The surface this antibody covers is formed by helices from near the two ends of a small protein chain, where hydrophobic side chains lie among charged and polar ones. The target is an XRE family transcriptional regulator from Fusobacterium, or possibly one domain of it. All structures and binding effects described here are computed, and none has been measured.

Target sequence: MKIGIQEYLENLFSSVDEIVDKKGVPIESFAKVGGLNVGTLKNKRFLWKQGQLPRKSTLLKIERAINFFTQN

Starting antibody Fv: VH: EVQLVESGGGLVQPGGSLRLSCAASGFVFKLYTIHWVRQAPGKGLEWVAGIQVKKGDTYYADSVKGRFTISADTSKNTAYLQMNSLRAEDTAVYYCARSDYYDDKALAYWGQGTLVTVSS VL: DIQMTQSPSSLSASVGDRVTITCRASQFVSKDEVAWYQQKPGKAPKLLIYGTSNLQSGVPSRFSGSGSGTDFTLTISSLQPEDFATYYCQQTKDYPLTFGQGTKVEIK

Antibody residues are marked HC (heavy chain) or LC (light chain), and unmarked residues belong to the target. Numbering runs sequentially along each chain. Each mutant is compared with the parent, the best design so far.

Does HC K54→T help or hurt? It hurts predicted binding. This CDR-H2 lysine rests against N11 and hydrogen-bonds to it. Threonine is probably too short to do the same, though the mutant cannot be placed reliably on the target.

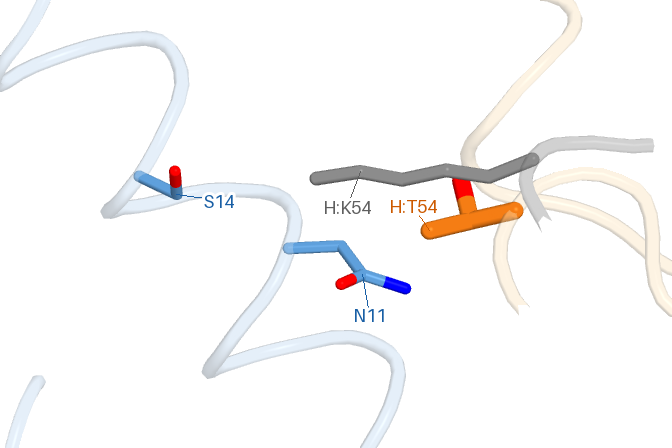
HC K54→T, with the old side chain gray, the new one orange, and target N11 and S14 blue. These views use one predicted model apiece and draw its polar contacts as dashes; only those that persist from model to model count as bonds in the text.

Does HC F27→W make the antibody bind better? No, it is predicted to bind worse. The CDR-H1 phenylalanine only grazes E63 and N67. A larger ring may disturb the loop, but the mutant's pose is too uncertain to tell.

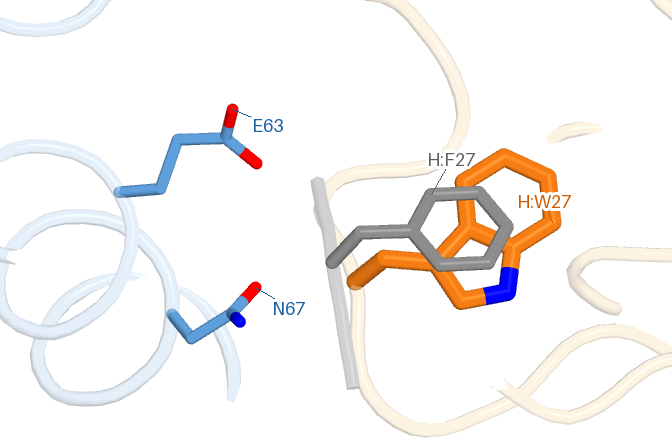
HC F27→W with target E63 and N67.

How does HC F27→Y + HC V28→M look for binding? Very poor, with a large predicted loss. HC V28 lies against E63 and I66 and makes a backbone hydrogen bond to E63. No dependable pose emerges, so the cause could be the longer methionine, the added hydroxyl next door, or both.

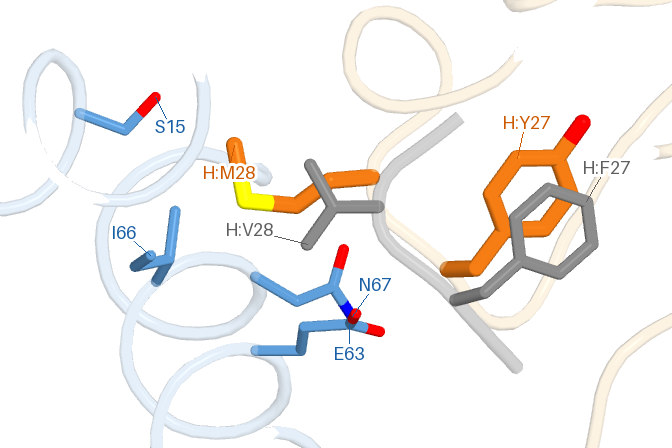
HC F27→Y + HC V28→M with target S15, E63, I66 and N67.

Is complex formation favoured or disfavoured by HC Y59→L + HC D103→S? Favoured in the model, and this mutant becomes the parent. Neither old residue has a steady target contact. Now the CDR-H2 leucine meets M1, a good hydrophobic match, and the CDR-H3 serine brushes I3. The antibody also shifts, bringing HC Q52 onto M1 and I3, and HC D57 onto M1. Covering the target's N-terminal tail plausibly explains the gain, which belongs to the pair.

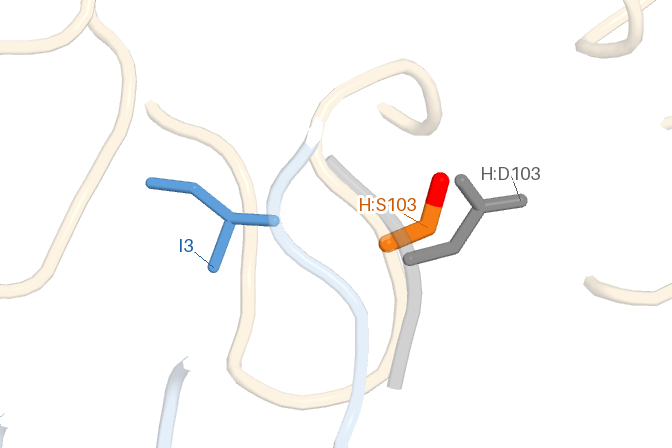
HC D103→S with target I3.

Does HC L31→I help or hurt? It hurts badly in the prediction. This CDR-H1 leucine sits among Y8, N11, L12 and E63, spanning both helices. Isoleucine is just as hydrophobic, yet gives no trustworthy pose, suggesting that a branch next to the backbone is a poor fit here.

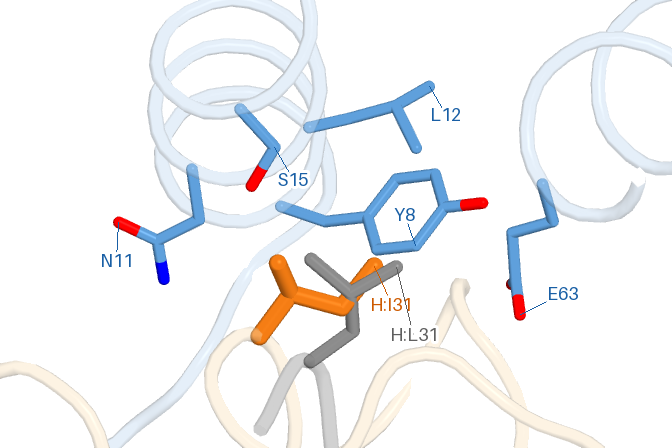
HC L31→I with target Y8, N11, L12, S15 and E63.

Does HC F27→Q + HC G50→I improve binding? No, computed binding falls steeply. Both positions go from glancing contact to something firmer: the glutamine makes a backbone hydrogen bond to N67, and the CDR-H2 isoleucine presses on M1. However, HC K54 no longer packs against N11, HC Y101 leaves K56, and HC D104 loses the parent's backbone-to-backbone hydrogen bond with I3. These losses seem to outweigh the gains.

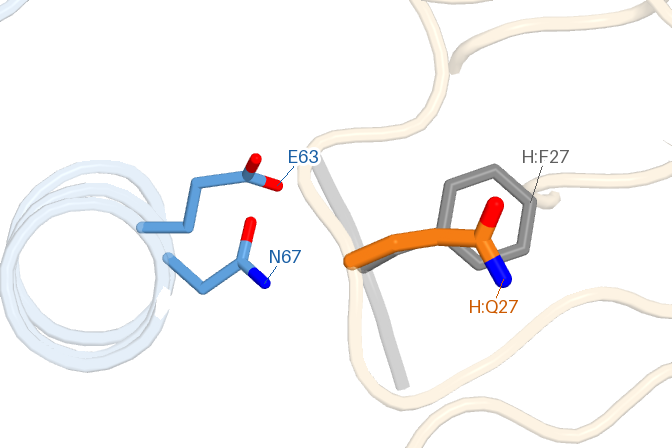
HC F27→Q with target E63 and N67.

How does HC T33→H + HC K55→R look? Poor; modelled binding deteriorates. Arginine keeps the lysine's salt bridge to E7. In CDR-H1, the threonine sits against M1, whereas histidine only skims M1, K2 and I3. HC Q52 loses its packing against I3, and HC D104 its hydrogen bonds to that residue, so the bulkier ring may be displacing the tail.

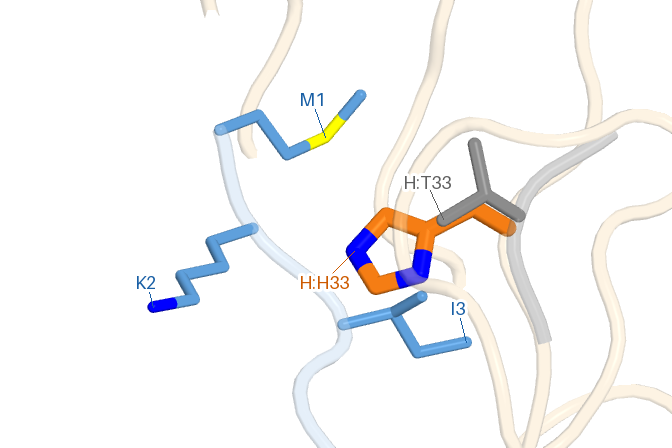
HC T33→H with target M1, K2 and I3.

Is the complex favoured or disfavoured by HC Y101→H? Strongly disfavoured, by prediction. This CDR-H3 tyrosine lies against I5, Y8, K56 and L59. Smaller and more polar, histidine probably covers that largely hydrophobic patch less well, although its placement is uncertain.

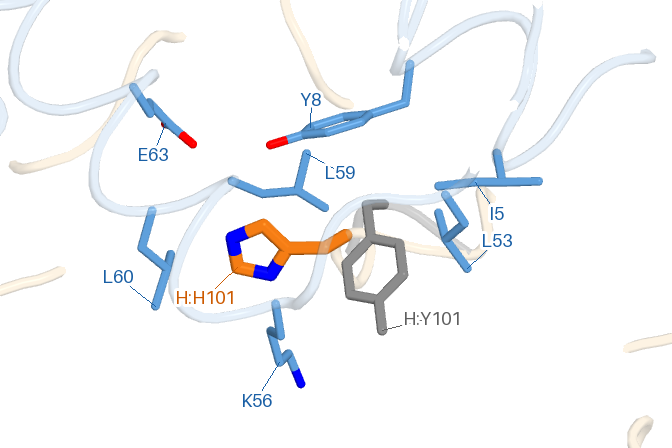
HC Y101→H with target residues including I5, Y8, K56 and L59.

Does HC Y101→W + LC Y95→L help or hurt? It is predicted to hurt a great deal. Tryptophan keeps the tyrosine's partners, the CDR-L3 leucine keeps M1 and adds I3, and HC Y102 reaches K56. But HC K54 loses its hydrogen bond to N11, and HC D104 loses both its K2 contact and its backbone pairing with I3. The extra packing apparently cannot make up for this.

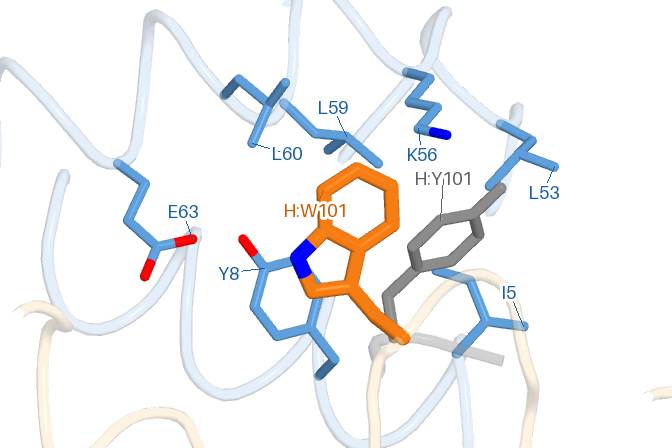
HC Y101→W with target residues including I5, Y8, K56 and L59.

Does HC L31→F make the antibody bind better? Yes, predicted binding rises sharply, and the mutation is carried forward. Phenylalanine retains Y8, N11, L12 and E63 and extends to I66, while HC K54 gives up its packing against N11. The broad, flat ring probably fills the space across the helices better than either leucine or isoleucine.

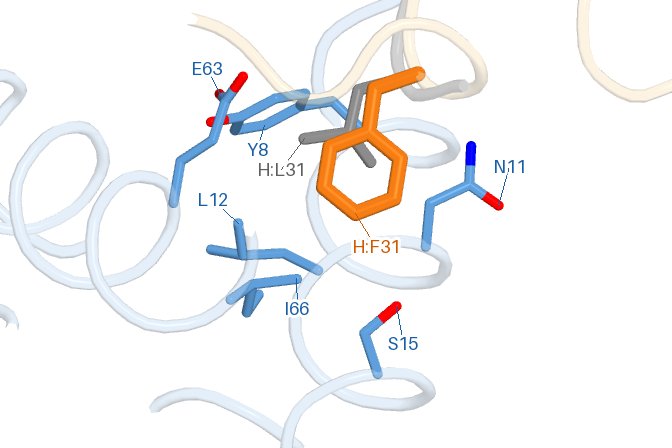
HC L31→F with target Y8, N11, L12, S15, E63 and I66.

How does HC V28→I + HC K55→I look for binding? Very poor, in the model. HC I28 preserves the valine's contacts with E63, I66 and N67, but uncharged HC I55 forfeits the salt bridge to E7 and finds no lasting partner. HC F31 also slips off I66, while HC T33 gains I3. The missing charge pair is a likely contributor, though it is not tested alone.

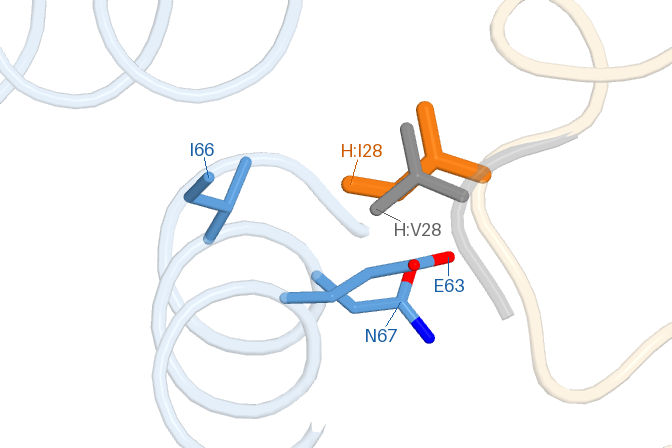
HC V28→I with target E63, I66 and N67.

Is complex formation favoured or disfavoured by HC Y32→N? Heavily disfavoured, as computed. Asparagine keeps this CDR-H1 position's hydrogen bond to E63 but lacks the ring's packing against it. HC F31 loses E63 and I66, and HC V28 loses N67. New contacts from HC V2 to L60, HC F27 to N67 and HC F31 to S15 do not compensate, suggesting that the tyrosine ring helps seat the whole loop.

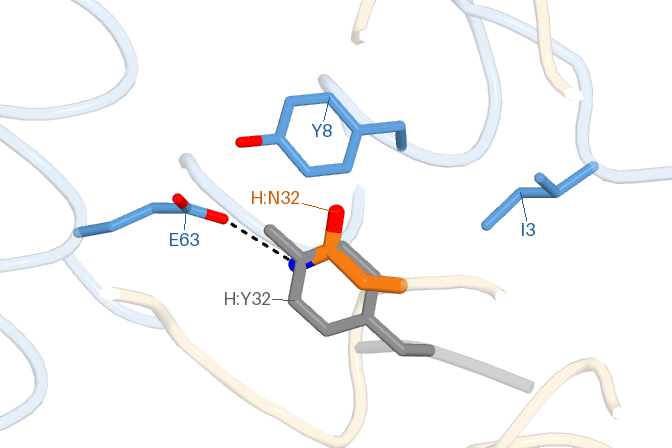
HC Y32→N with target I3, Y8 and E63.

Does HC F27→L + HC I51→V help or hurt? It hurts predicted binding severely. Before and after, the first position just brushes E63 and N67, and the second M1, so direct contacts do not explain the drop. HC D104 loses its backbone pairing with I3, perhaps because the smaller side chains support the loops differently.

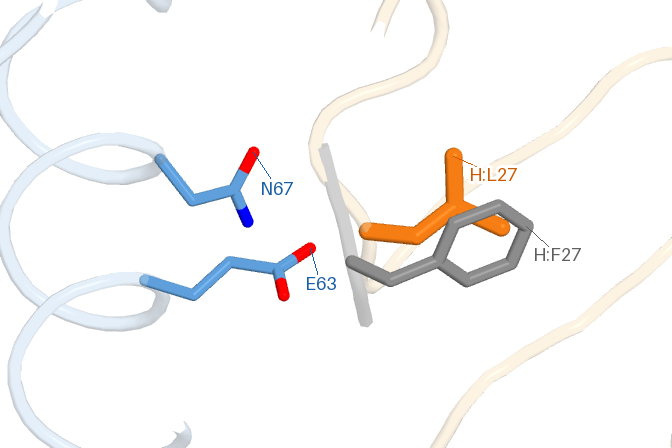
HC F27→L with target E63 and N67.

Does HC G26→W strengthen binding? No, binding is expected to weaken. The CDR-H1 glycine lightly touches N67, and tryptophan makes no consistent contact. So small a change explains little, but the loop may need glycine's backbone freedom.

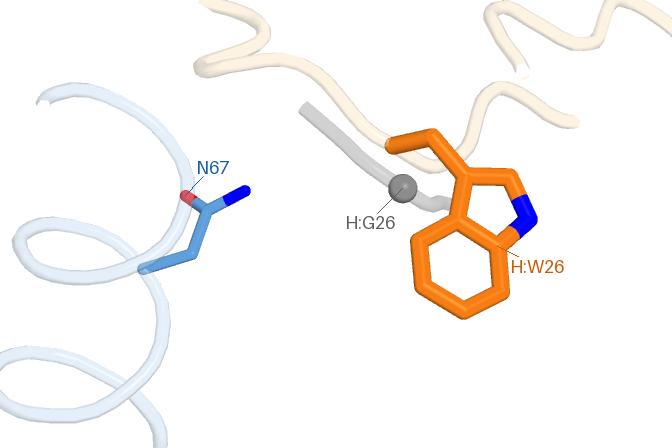
HC G26→W with target N67.

How does HC F31→L + HC Y101→F look? Poor; predicted binding declines. HC F101 keeps I5, Y8, K56 and L59, while the return to leucine gives up I66. Elsewhere, HC V28 leaves N67, HC F27 gains a backbone hydrogen bond to it, HC T33 meets I3, and HC K54 settles against N11 again. Undoing the earlier gain could account for the decline, so there is no clear evidence that the tyrosine hydroxyl matters.

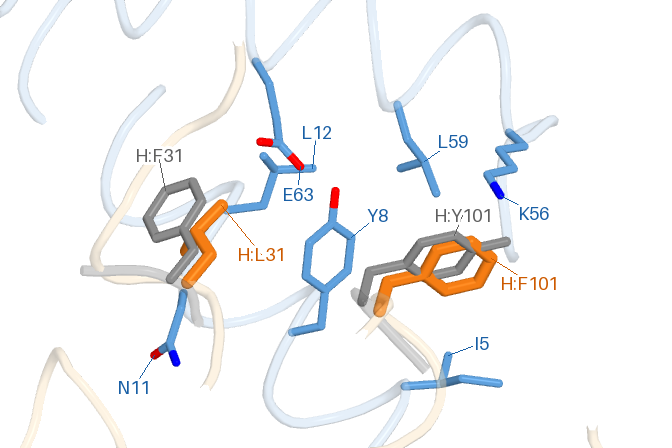
HC F31→L + HC Y101→F with target I5, Y8, N11, L12, K56, L59 and E63.

Is the complex favoured or disfavoured by HC I34→M + HC Y102→R? Favoured in the prediction, and both mutations join the parent. Neither HC I34 nor HC M34 holds a target contact. In CDR-H3, the tyrosine only skims I3, G4 and I5, whereas the arginine's backbone hydrogen-bonds to that of I5. LC S57 gains a hydrogen bond to K56, and HC T33 meets I3. These additions seem to outweigh placing arginine near the positively charged K56, though neither mutation can be credited alone.

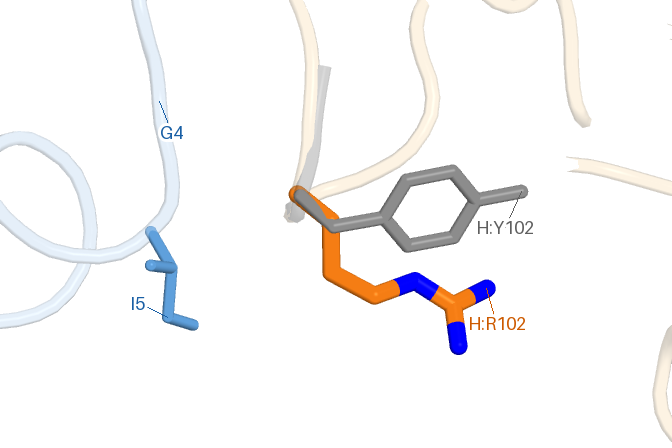
HC Y102→R with target G4 and I5.

Does HC Y32→N + HC S103→E help or hurt? It hurts modelled binding greatly and leaves the pose unresolved. The ring against E63 is removed again, which is already costly alone in an earlier parent. Whether a larger, charged glutamate adds harm where serine brushes I3 cannot be separated out.

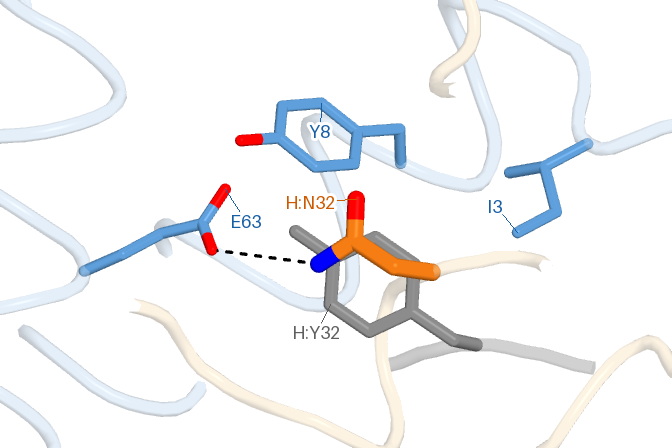
HC Y32→N with target I3, Y8 and E63.

Which design is best overall? It carries HC L31→F + HC I34→M + HC Y59→L + HC Y102→R + HC D103→S. It is predicted to bind far better than the start, with a confidently modelled interface.

Final sequence: VH: EVQLVESGGGLVQPGGSLRLSCAASGFVFKFYTMHWVRQAPGKGLEWVAGIQVKKGDTLYADSVKGRFTISADTSKNTAYLQMNSLRAEDTAVYYCARSDYRSDKALAYWGQGTLVTVSS VL: DIQMTQSPSSLSASVGDRVTITCRASQFVSKDEVAWYQQKPGKAPKLLIYGTSNLQSGVPSRFSGSGSGTDFTLTISSLQPEDFATYYCQQTKDYPLTFGQGTKVEIK

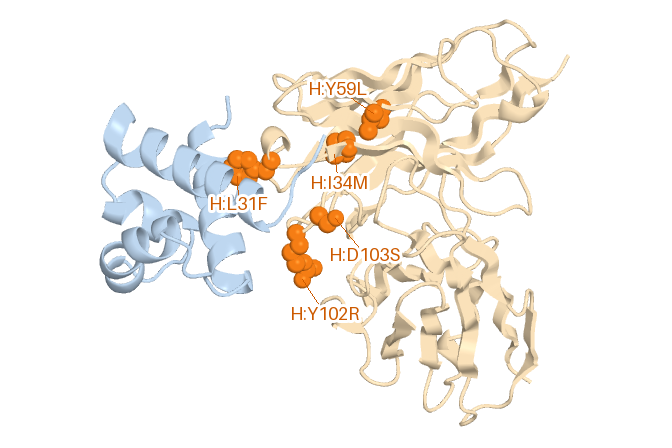
The final complex, with the target pale blue, the antibody pale orange, and side chains that differ from the start as orange spheres.

What does this target want from a binder? On the helices, the predictions favour aromatic rings: HC F31 reaching from Y8 and L12 to I66, HC Y32 packing against and hydrogen-bonding to E63, and HC Y101 covering I5, Y8, K56 and L59. Around them sit compact HC V28 against I66 and suitable polar partners: long HC K54 for N11, positive HC K55 for E7, and the hydroxyl of LC S57 for K56.

At the N-terminus, they favour enclosing M1 with HC T33, HC Q52, HC D57, HC L59 and LC Y95, while the backbones of HC R102 and HC D104 pair with I5 and I3. They argue against isoleucine at HC 31, smaller polar replacements for the rings at HC 32 and HC 101, and tryptophan at HC 26 or HC 27. Above all, they discourage adding packing at the expense of the backbone bond to I3, since every mutant seen to lose it is predicted to bind worse.